# Mutating a minibinder against a bacterial DUF1579 protein

The target is a bacterial protein containing a DUF1579 domain; the sequence shown may be just one domain of it.

Target: MRKAFKQYVRWIGIWIGSGETQLGNPTRVRLEVKERLNGEALEVSVEYCHSETNELLHGVVGLLGVSADGVIRYSAYSNLHGNIMLEATPDDPGVLALSGNSPNKRFVSVTIVQDKDDHLMLTSHYHPLGAADDESKQRRTVVKLGRMKLAARS

Starting binder, 63 residues: SAKEEVKKLFEKIKAEGKKVSKELIQKIFRYLKEKKGYSAADSESIIEEAIDETGVKLEFKNQ

Co-folded model of the target and the binder:
Amino acid sequence: MRKAFKQYVRWIGIWIGSGETQLGNPTRVRLEVKERLNGEALEVSVEYCHSETNELLHGVVGLLGVSADGVIRYSAYSNLHGNIMLEATPDDPGVLALSGNSPNKRFVSVTIVQDKDDHLMLTSHYHPLGAADDESKQRRTVVKLGRMKLAARS
Amino acid sequence: SAKEEVKKLFEKIKAEGKKVSKELIQKIFRYLKEKKGYSAADSESIIEEAIDETGVKLEFKNQ
Repeated sequence: MRKAFKQYVRWIGIWIGSGETQLGNPTRVRLEVKERLNGEALEVSVEYCHSETNELLHGVVGLLGVSADGVIRYSAYSNLHGNIMLEATPDDPGVLALSGNSPNKRFVSVTIVQDKDDHLMLTSHYHPLGAADDESKQRRTVVKLGRMKLAARS
Repeated sequence: SAKEEVKKLFEKIKAEGKKVSKELIQKIFRYLKEKKGYSAADSESIIEEAIDETGVKLEFKNQ
């Protein structure tokens, strides 16, 4: 496992937060990270559910791994964006910055920042391709996530 | 189509020089779910696409 990829093993577990969709629907957000393929991949899922009805509004599930070219990639399905392949850019320790283009003609960016041991900041940003300079078309969410504590079990 | 219905409403609002309120978004969201049978996710997606395709402005995104 590449050195940069190993830092994300610390994120294994469940992380919970609350936020709002771009249309103002209140959300409960669940991020889950699981080890797959004997530590060669991390399964990463995020679900944004309506906090009052528990209906799914946006969800993504996929595999984070290191490609043969040494680039960290996230290969996923999103019910908002379709099948996506996002690439990591080099960044500071504790940062995973992913971006790519979706099949439905969007720029898609997801950034996860750990600024404290028990907190992640999840940023989602997308816009239609060609609309990078049109502020009215930018769709952004930022969610502060706390680690779900697992009761000690033997 | 449900998206074309929403777009027509947004085009009328835009033509009047008005912005789409949060209350109207929520009414459309409920309508799509309860009267048209779309999922919550599809209902949001339909509204978002209608906004993008019409260029109508929102009252609550300019904070």

The site includes the target's stretch from E20 to N25, the nearby E55 and L57, and a patch around Y126, K137 and R139. The binder meets it mainly with helices 2 and 3. All structures and effects here come from computation, with nothing measured in a lab. Every mutation is in the binder, and each trial is compared with the working design, the best so far.

## Trial 1: K22→R, I47→S, I51→N

What happens when an arginine enters helix 2 and polar residues enter helix 3?

Prediction: The combination is computed to be unfavorable. R22 keeps the salt bridge to target E20, but S47 only grazes target L23, against which isoleucine packs, and N51 loses a faint contact with it. Binder E48 also loses its salt bridge to target R139. Poorer cover for the leucine is a plausible cause.

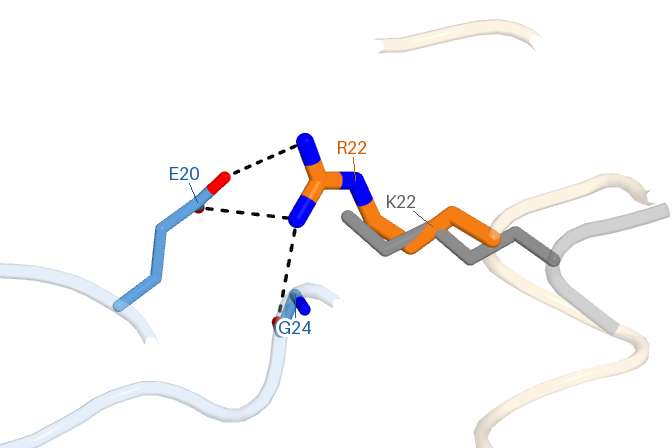
K22→R beside target E20 and G24, with the old side chain gray, the new one orange and target residues blue. Dashes in these pictures mark polar contacts in a single prediction; a bond that most other predictions lack is treated as absent in the text.

## Trial 2: I25→S

How does a small hydroxyl side chain fare in helix 2?

Prediction: This is expected to be a stronger binder, and it becomes the working design. Isoleucine hardly reaches target L23, whereas serine hydrogen-bonds to its backbone. Binder Q26 shifts its hydrogen bond from target N25 to the G24 backbone. The smaller residue may let the helix settle closer.

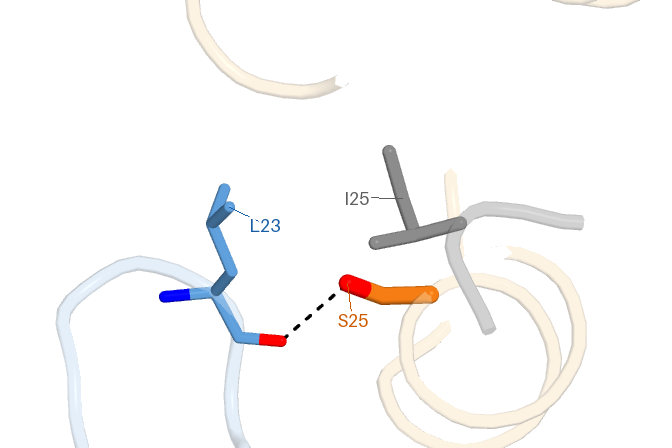
I25→S beside target L23.

## Trial 3: F29→A, E44→D, E48→I

What follows from trimming a ring and replacing both of these glutamates?

Prediction: A much weaker binder is expected. A29 gives up the ring's packing on target N25, H50 and L57. The shorter D44 loses the hydrogen bonds to target T21 and N25. I48 packs on target L23 but cannot bond with Y126 or R139. Any of these losses could contribute.

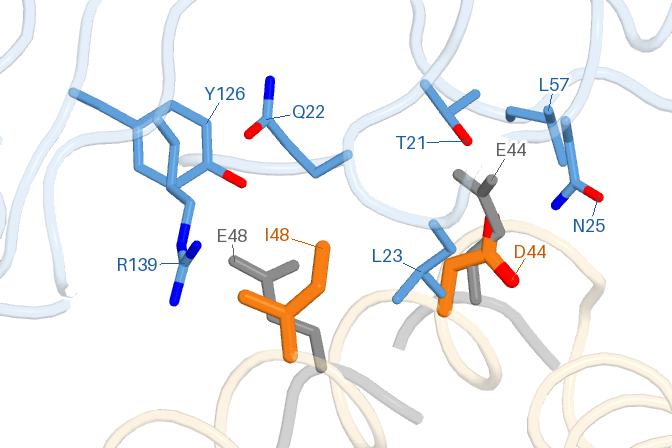
E44→D and E48→I among target T21, L23, N25, Y126 and R139.

## Trial 4: E48→Y, V56→I

What does an aromatic ring in helix 3 do, together with a larger loop residue?

Prediction: The pair is computed to be favorable and is carried forward. Position 48 gives up its hydrogen bond to target Y126 and salt bridge to R139. Instead, tyrosine hydrogen-bonds to the target's Q22 backbone and packs on Q22, L23 and R139. Position 56 has no lasting contact before or after, so tyrosine is the likelier contributor, though it is not tested alone.

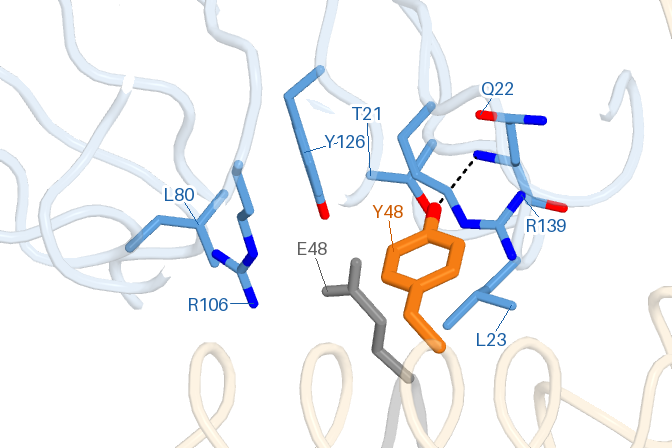
E48→Y among target Q22, L23, Y126 and R139.

## Trial 5: S25→A, S39→N, K57→F

How does the design respond to alanine in helix 2 and these loop substitutions?

Prediction: It is expected to be a stronger binder, so all three mutations stay. A25 still packs on target L23 without serine's hydrogen bond, suggesting that small size matters more than the hydroxyl. Binder F57 extends lysine's packing on target S136 to E135. Position 39 stays off the interface, and binder E49 loses a salt bridge to target R106.

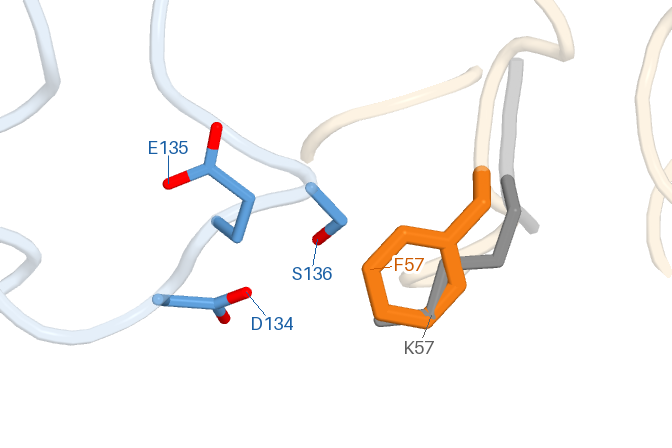
K57→F beside target E135 and S136.

## Trial 6: E44→S, I47→L

What comes of a serine and a leucine in helix 3?

Prediction: The result is computed to be strongly unfavorable, with no reliable placement of the binder. Serine is probably too short to replace glutamate's hydrogen bonds to target T21 and N25, though leucine's different branching against target L23 may also matter.

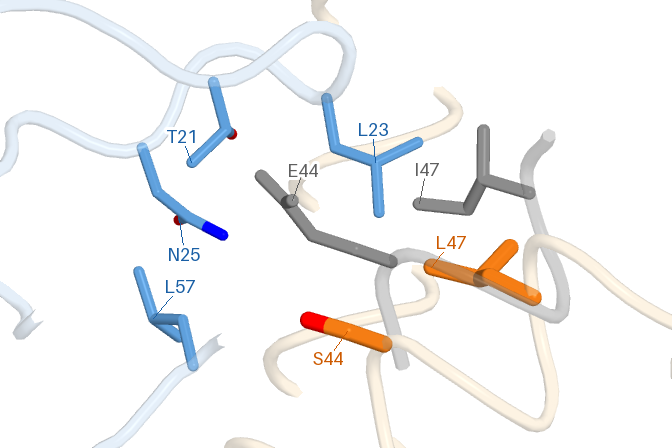
E44→S and I47→L near target T21, L23, N25 and L57.

## Trial 7: Q26→W, L58→S

What if helix 2 gains bulk while the loop loses some?

Prediction: This should be a far weaker binder. W26 only brushes target N25, losing glutamine's hydrogen bonds to it and to the L23 backbone. S58 abandons leucine's packing on target L23. Binder K22 and A25 lose their contacts too, suggesting that helix 2 is displaced.

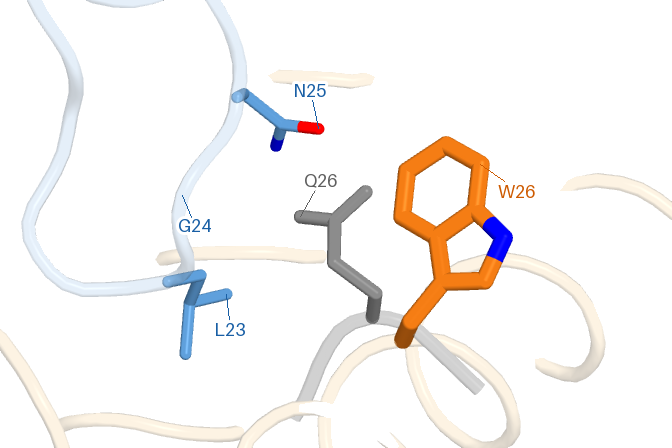
Q26→W beside target L23, G24 and N25.

## Trial 8: D52→Q

How does a neutral amide compare with an acid in helix 3?

Prediction: The mutation is computed to be unfavorable. Q52 packs on target P128 and K137 but loses aspartate's salt bridge to R139. As this is the only mutation, it suggests that this basic patch prefers a negative partner.

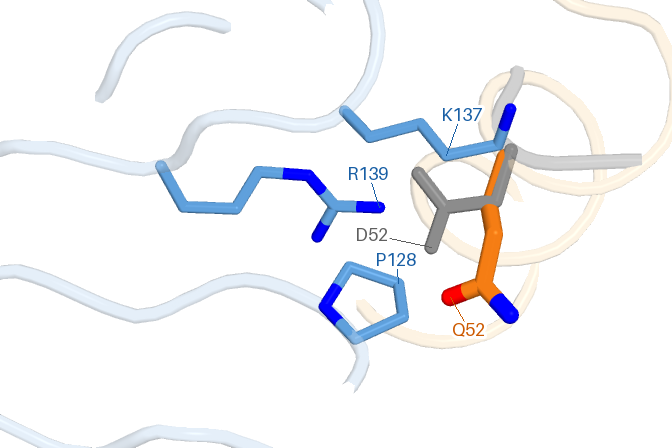
D52→Q near target P128, K137 and R139.

## Trial 9: F60→G, K61→Q

What is the effect of glycine and glutamine near the binder's C-terminus?

Prediction: A stronger binder is expected, and this is the new working design. The old residues only skim the target. G60 makes no lasting contact, while Q61 hydrogen-bonds to the backbone of target E135 and Q138 and packs on S136. Glycine's flexibility may help the loop get there.

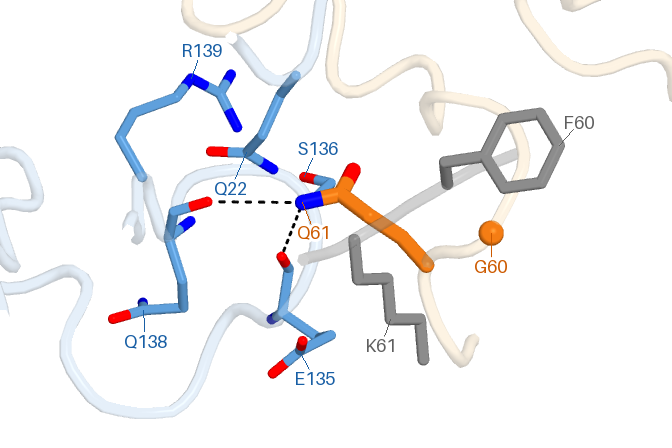
F60→G and K61→Q near target Q22, E135, S136 and Q138.

## Trial 10: I47→M

Does an unbranched hydrophobic side chain in helix 3 change anything?

Prediction: The effect is computed to be about neutral, and I47 stays. Methionine packs on target L23 as isoleucine does, so the position seems to allow some variety in nonpolar shape.

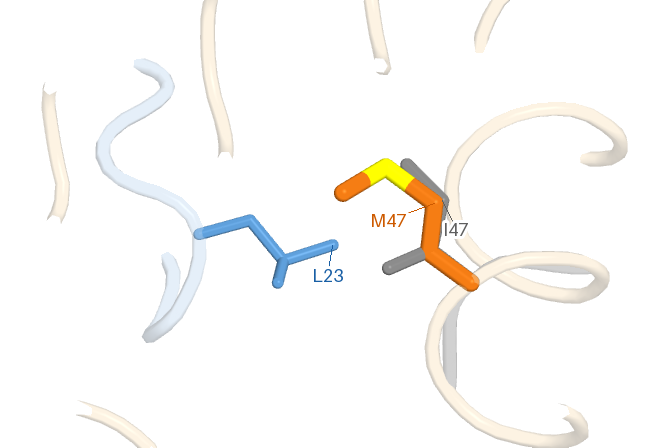
I47→M beside target L23.

## Trial 11: E44→D, Y48→R

How do a shorter acid and a positive charge fare in helix 3?

Prediction: Together they are computed to be highly unfavorable. D44 again lacks the hydrogen bonds to target T21 and N25. R48 loses tyrosine's packing and backbone bond, and puts a positive charge near target R139. Binder Q61 loses its backbone bonds as well. Short reach and repulsion probably both contribute.

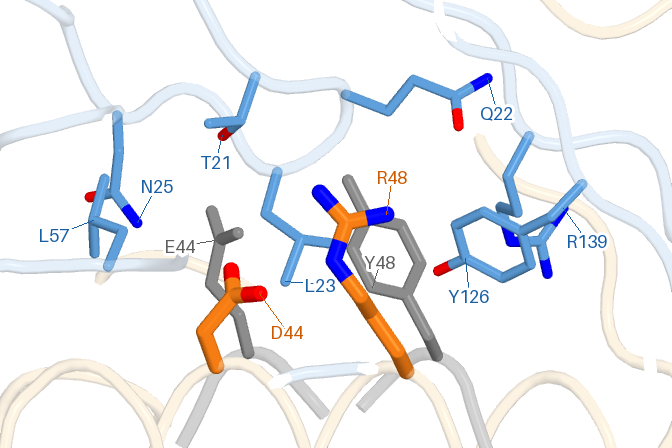
E44→D and Y48→R among target T21, Q22, L23, N25 and R139.

## Trial 12: F29→L, Y48→W

What happens when one ring is removed and another enlarged?

Prediction: The design is expected to be a weaker binder. Binder L29 loses the ring's packing on target N25 and L57. W48 still packs on target Q22, L23 and R139, but lacks tyrosine's hydrogen bond to the Q22 backbone. This trial alone cannot separate the effects.

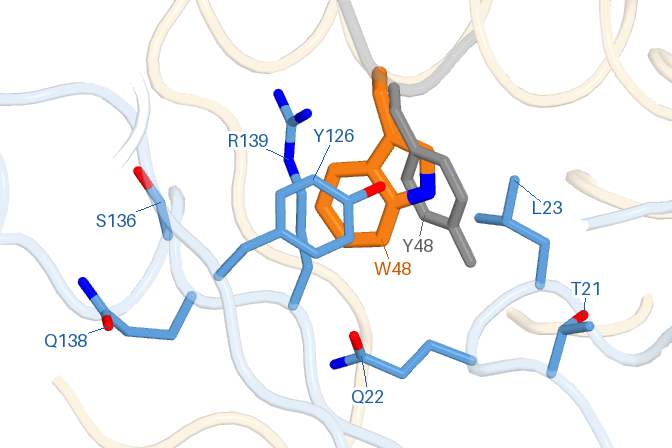
Y48→W among target Q22, L23 and R139.

## Trial 13: F29→Y, Q61→T

What do hydroxyl-bearing residues do in helix 2 and the terminal loop?

Prediction: Little change is computed, and neither is kept. Y29 packs on target N25 but no longer on L57, and T61 loses the backbone bonds to target E135 and Q138. The contacts do not explain why these losses cost so little.

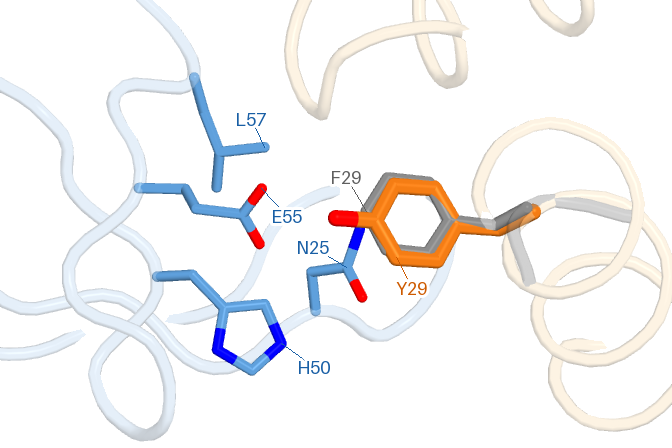
F29→Y near target N25, H50, E55 and L57.

## Trial 14: F57→R

How does arginine compare with the loop's phenylalanine?

Prediction: Binding is expected to be about the same, and F57 remains. Arginine packs on target S136, but loses the contact with E135 and forms no salt bridge to it. A ring appears to be optional here.

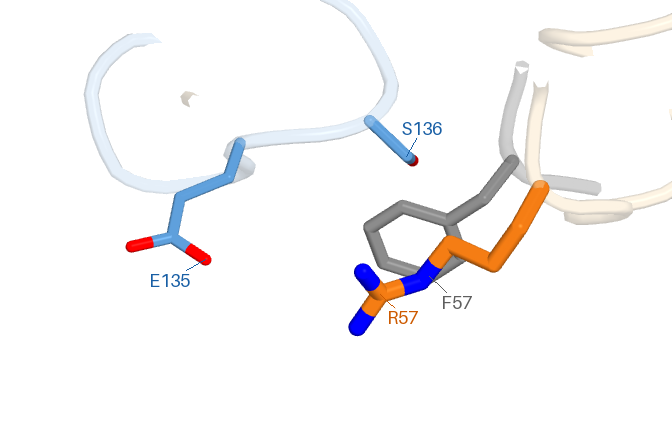
F57→R beside target E135 and S136.

## Trial 15: A25→Y, I47→F, I51→L

What results from adding aromatic rings to helices 2 and 3, along with a leucine?

Prediction: The set is computed to be very unfavorable, and the binder finds no dependable position. A25 and I47 pack on target L23 in the working design, with I51 at its edge. The larger rings may crowd that leucine.

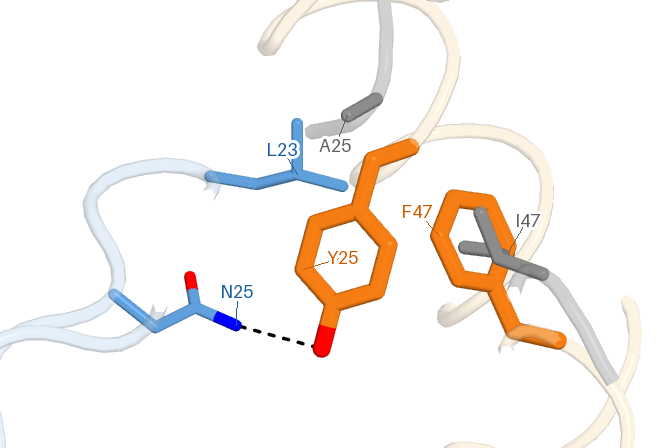
A25→Y and I47→F near target L23 and N25.

## Trial 16: K22→V, F29→L

What do these aliphatic residues do in helix 2?

Prediction: The pair is computed to be roughly neutral and is not adopted. V22 loses the salt bridge to target E20, and binder L29 packs on target L23 instead of N25 and L57. The salt bridge seems dispensable. Leucine's tolerance here also points toward W48 as the problem in trial 12.

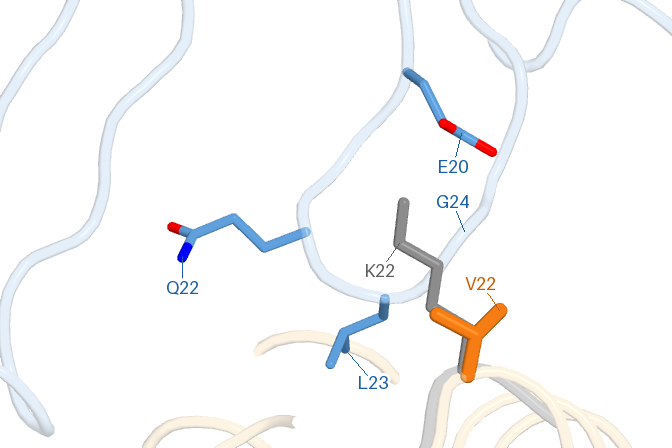
K22→V near target E20, Q22, L23 and G24.

## Trial 17: I47→A, D52→K, N62→Q

How does a charge reversal fare alongside a smaller helix residue and a longer loop amide?

Prediction: A far weaker binder is expected. K52 packs on target S136, losing the salt bridge to R139 and bringing positive charge to a basic patch. A47 still packs on target L23, and Q62 loses a faint contact with target E135. The reversal is the likeliest cause, consistent with trial 8.

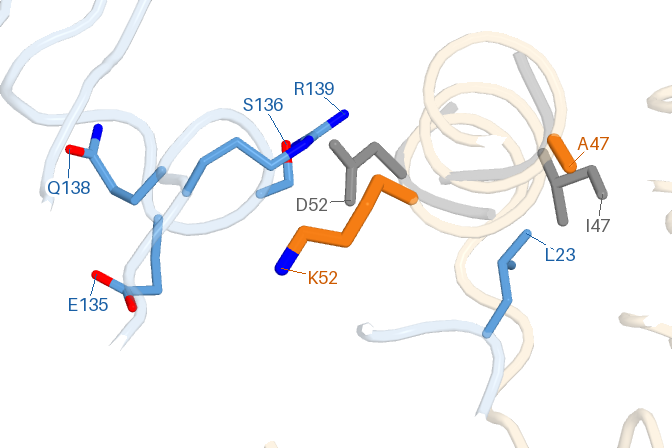
D52→K and I47→A near target L23, S136 and R139, with the old binder laid onto the new pose.

## Trial 18: F29→A, A40→L, Q61→A

What is the balance of enlarging a helix 3 residue while shrinking others?

Prediction: On balance it is computed to be unfavorable, and the working design stands. L40 extends packing from target E55 to H50 and L57. However, A29 loses contact with the target, and A61 cannot bond to the backbone of target E135 and Q138. The added packing apparently does not compensate.

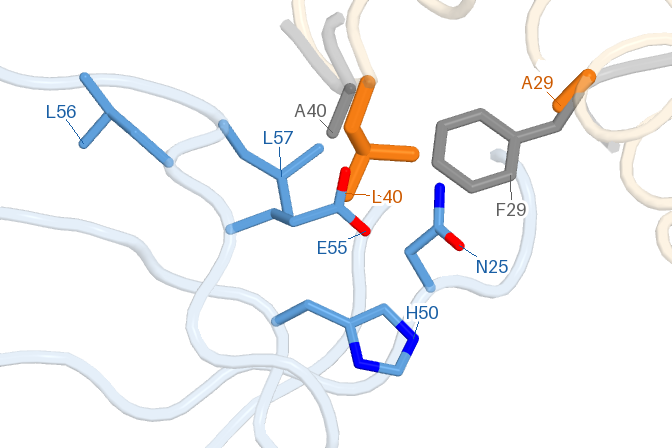
A40→L and F29→A near target N25, H50, E55 and L57.

## The final design

The best design comes from trial 9 and carries I25→A, S39→N, E48→Y, V56→I, K57→F, F60→G and K61→Q. Its interface is confidently predicted, and it is expected to be a much stronger binder than the start.

Final binder: SAKEEVKKLFEKIKAEGKKVSKELAQKIFRYLKEKKGYNAADSESIIYEAIDETGIFLEGQNQ

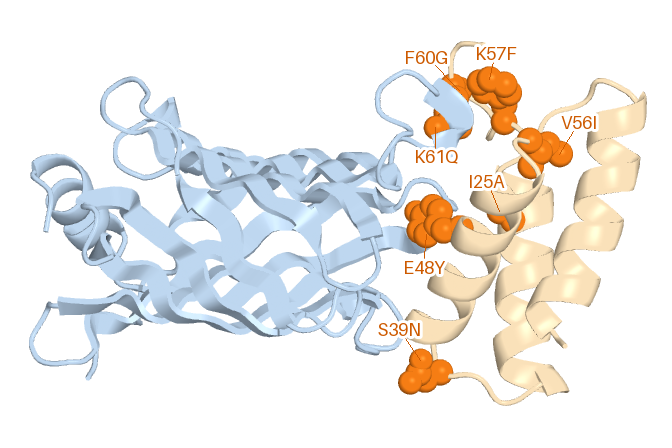
The final complex, with the target pale blue, the binder pale orange and side chains that differ from the start as orange spheres.

## What this target wants

The predictions favor a binder that surrounds target L23 without crowding it: a small residue at binder position 25, isoleucine or methionine at 47, and leucine at 58. They also favor polar side chains that reach the target strand around it. Binder E44 bonds to target T21 and N25, binder Q26 to N25 and the L23 backbone, and binder Y48 to the Q22 backbone. Every design that replaces E44 is computed to be far worse, though each carries other mutations.

Opposite target R139, the predictions favor an acid at binder position 52. Position 29 appears to want a sizable hydrophobic residue. Binder F57 and Q61 add contacts around target E135 and S136, but they, like K22, seem replaceable.

The predictions argue against shortening E44, placing positive charge at 48 or 52, and putting bulky rings at 25, 26 or 47, though these warnings all rest on combined mutations.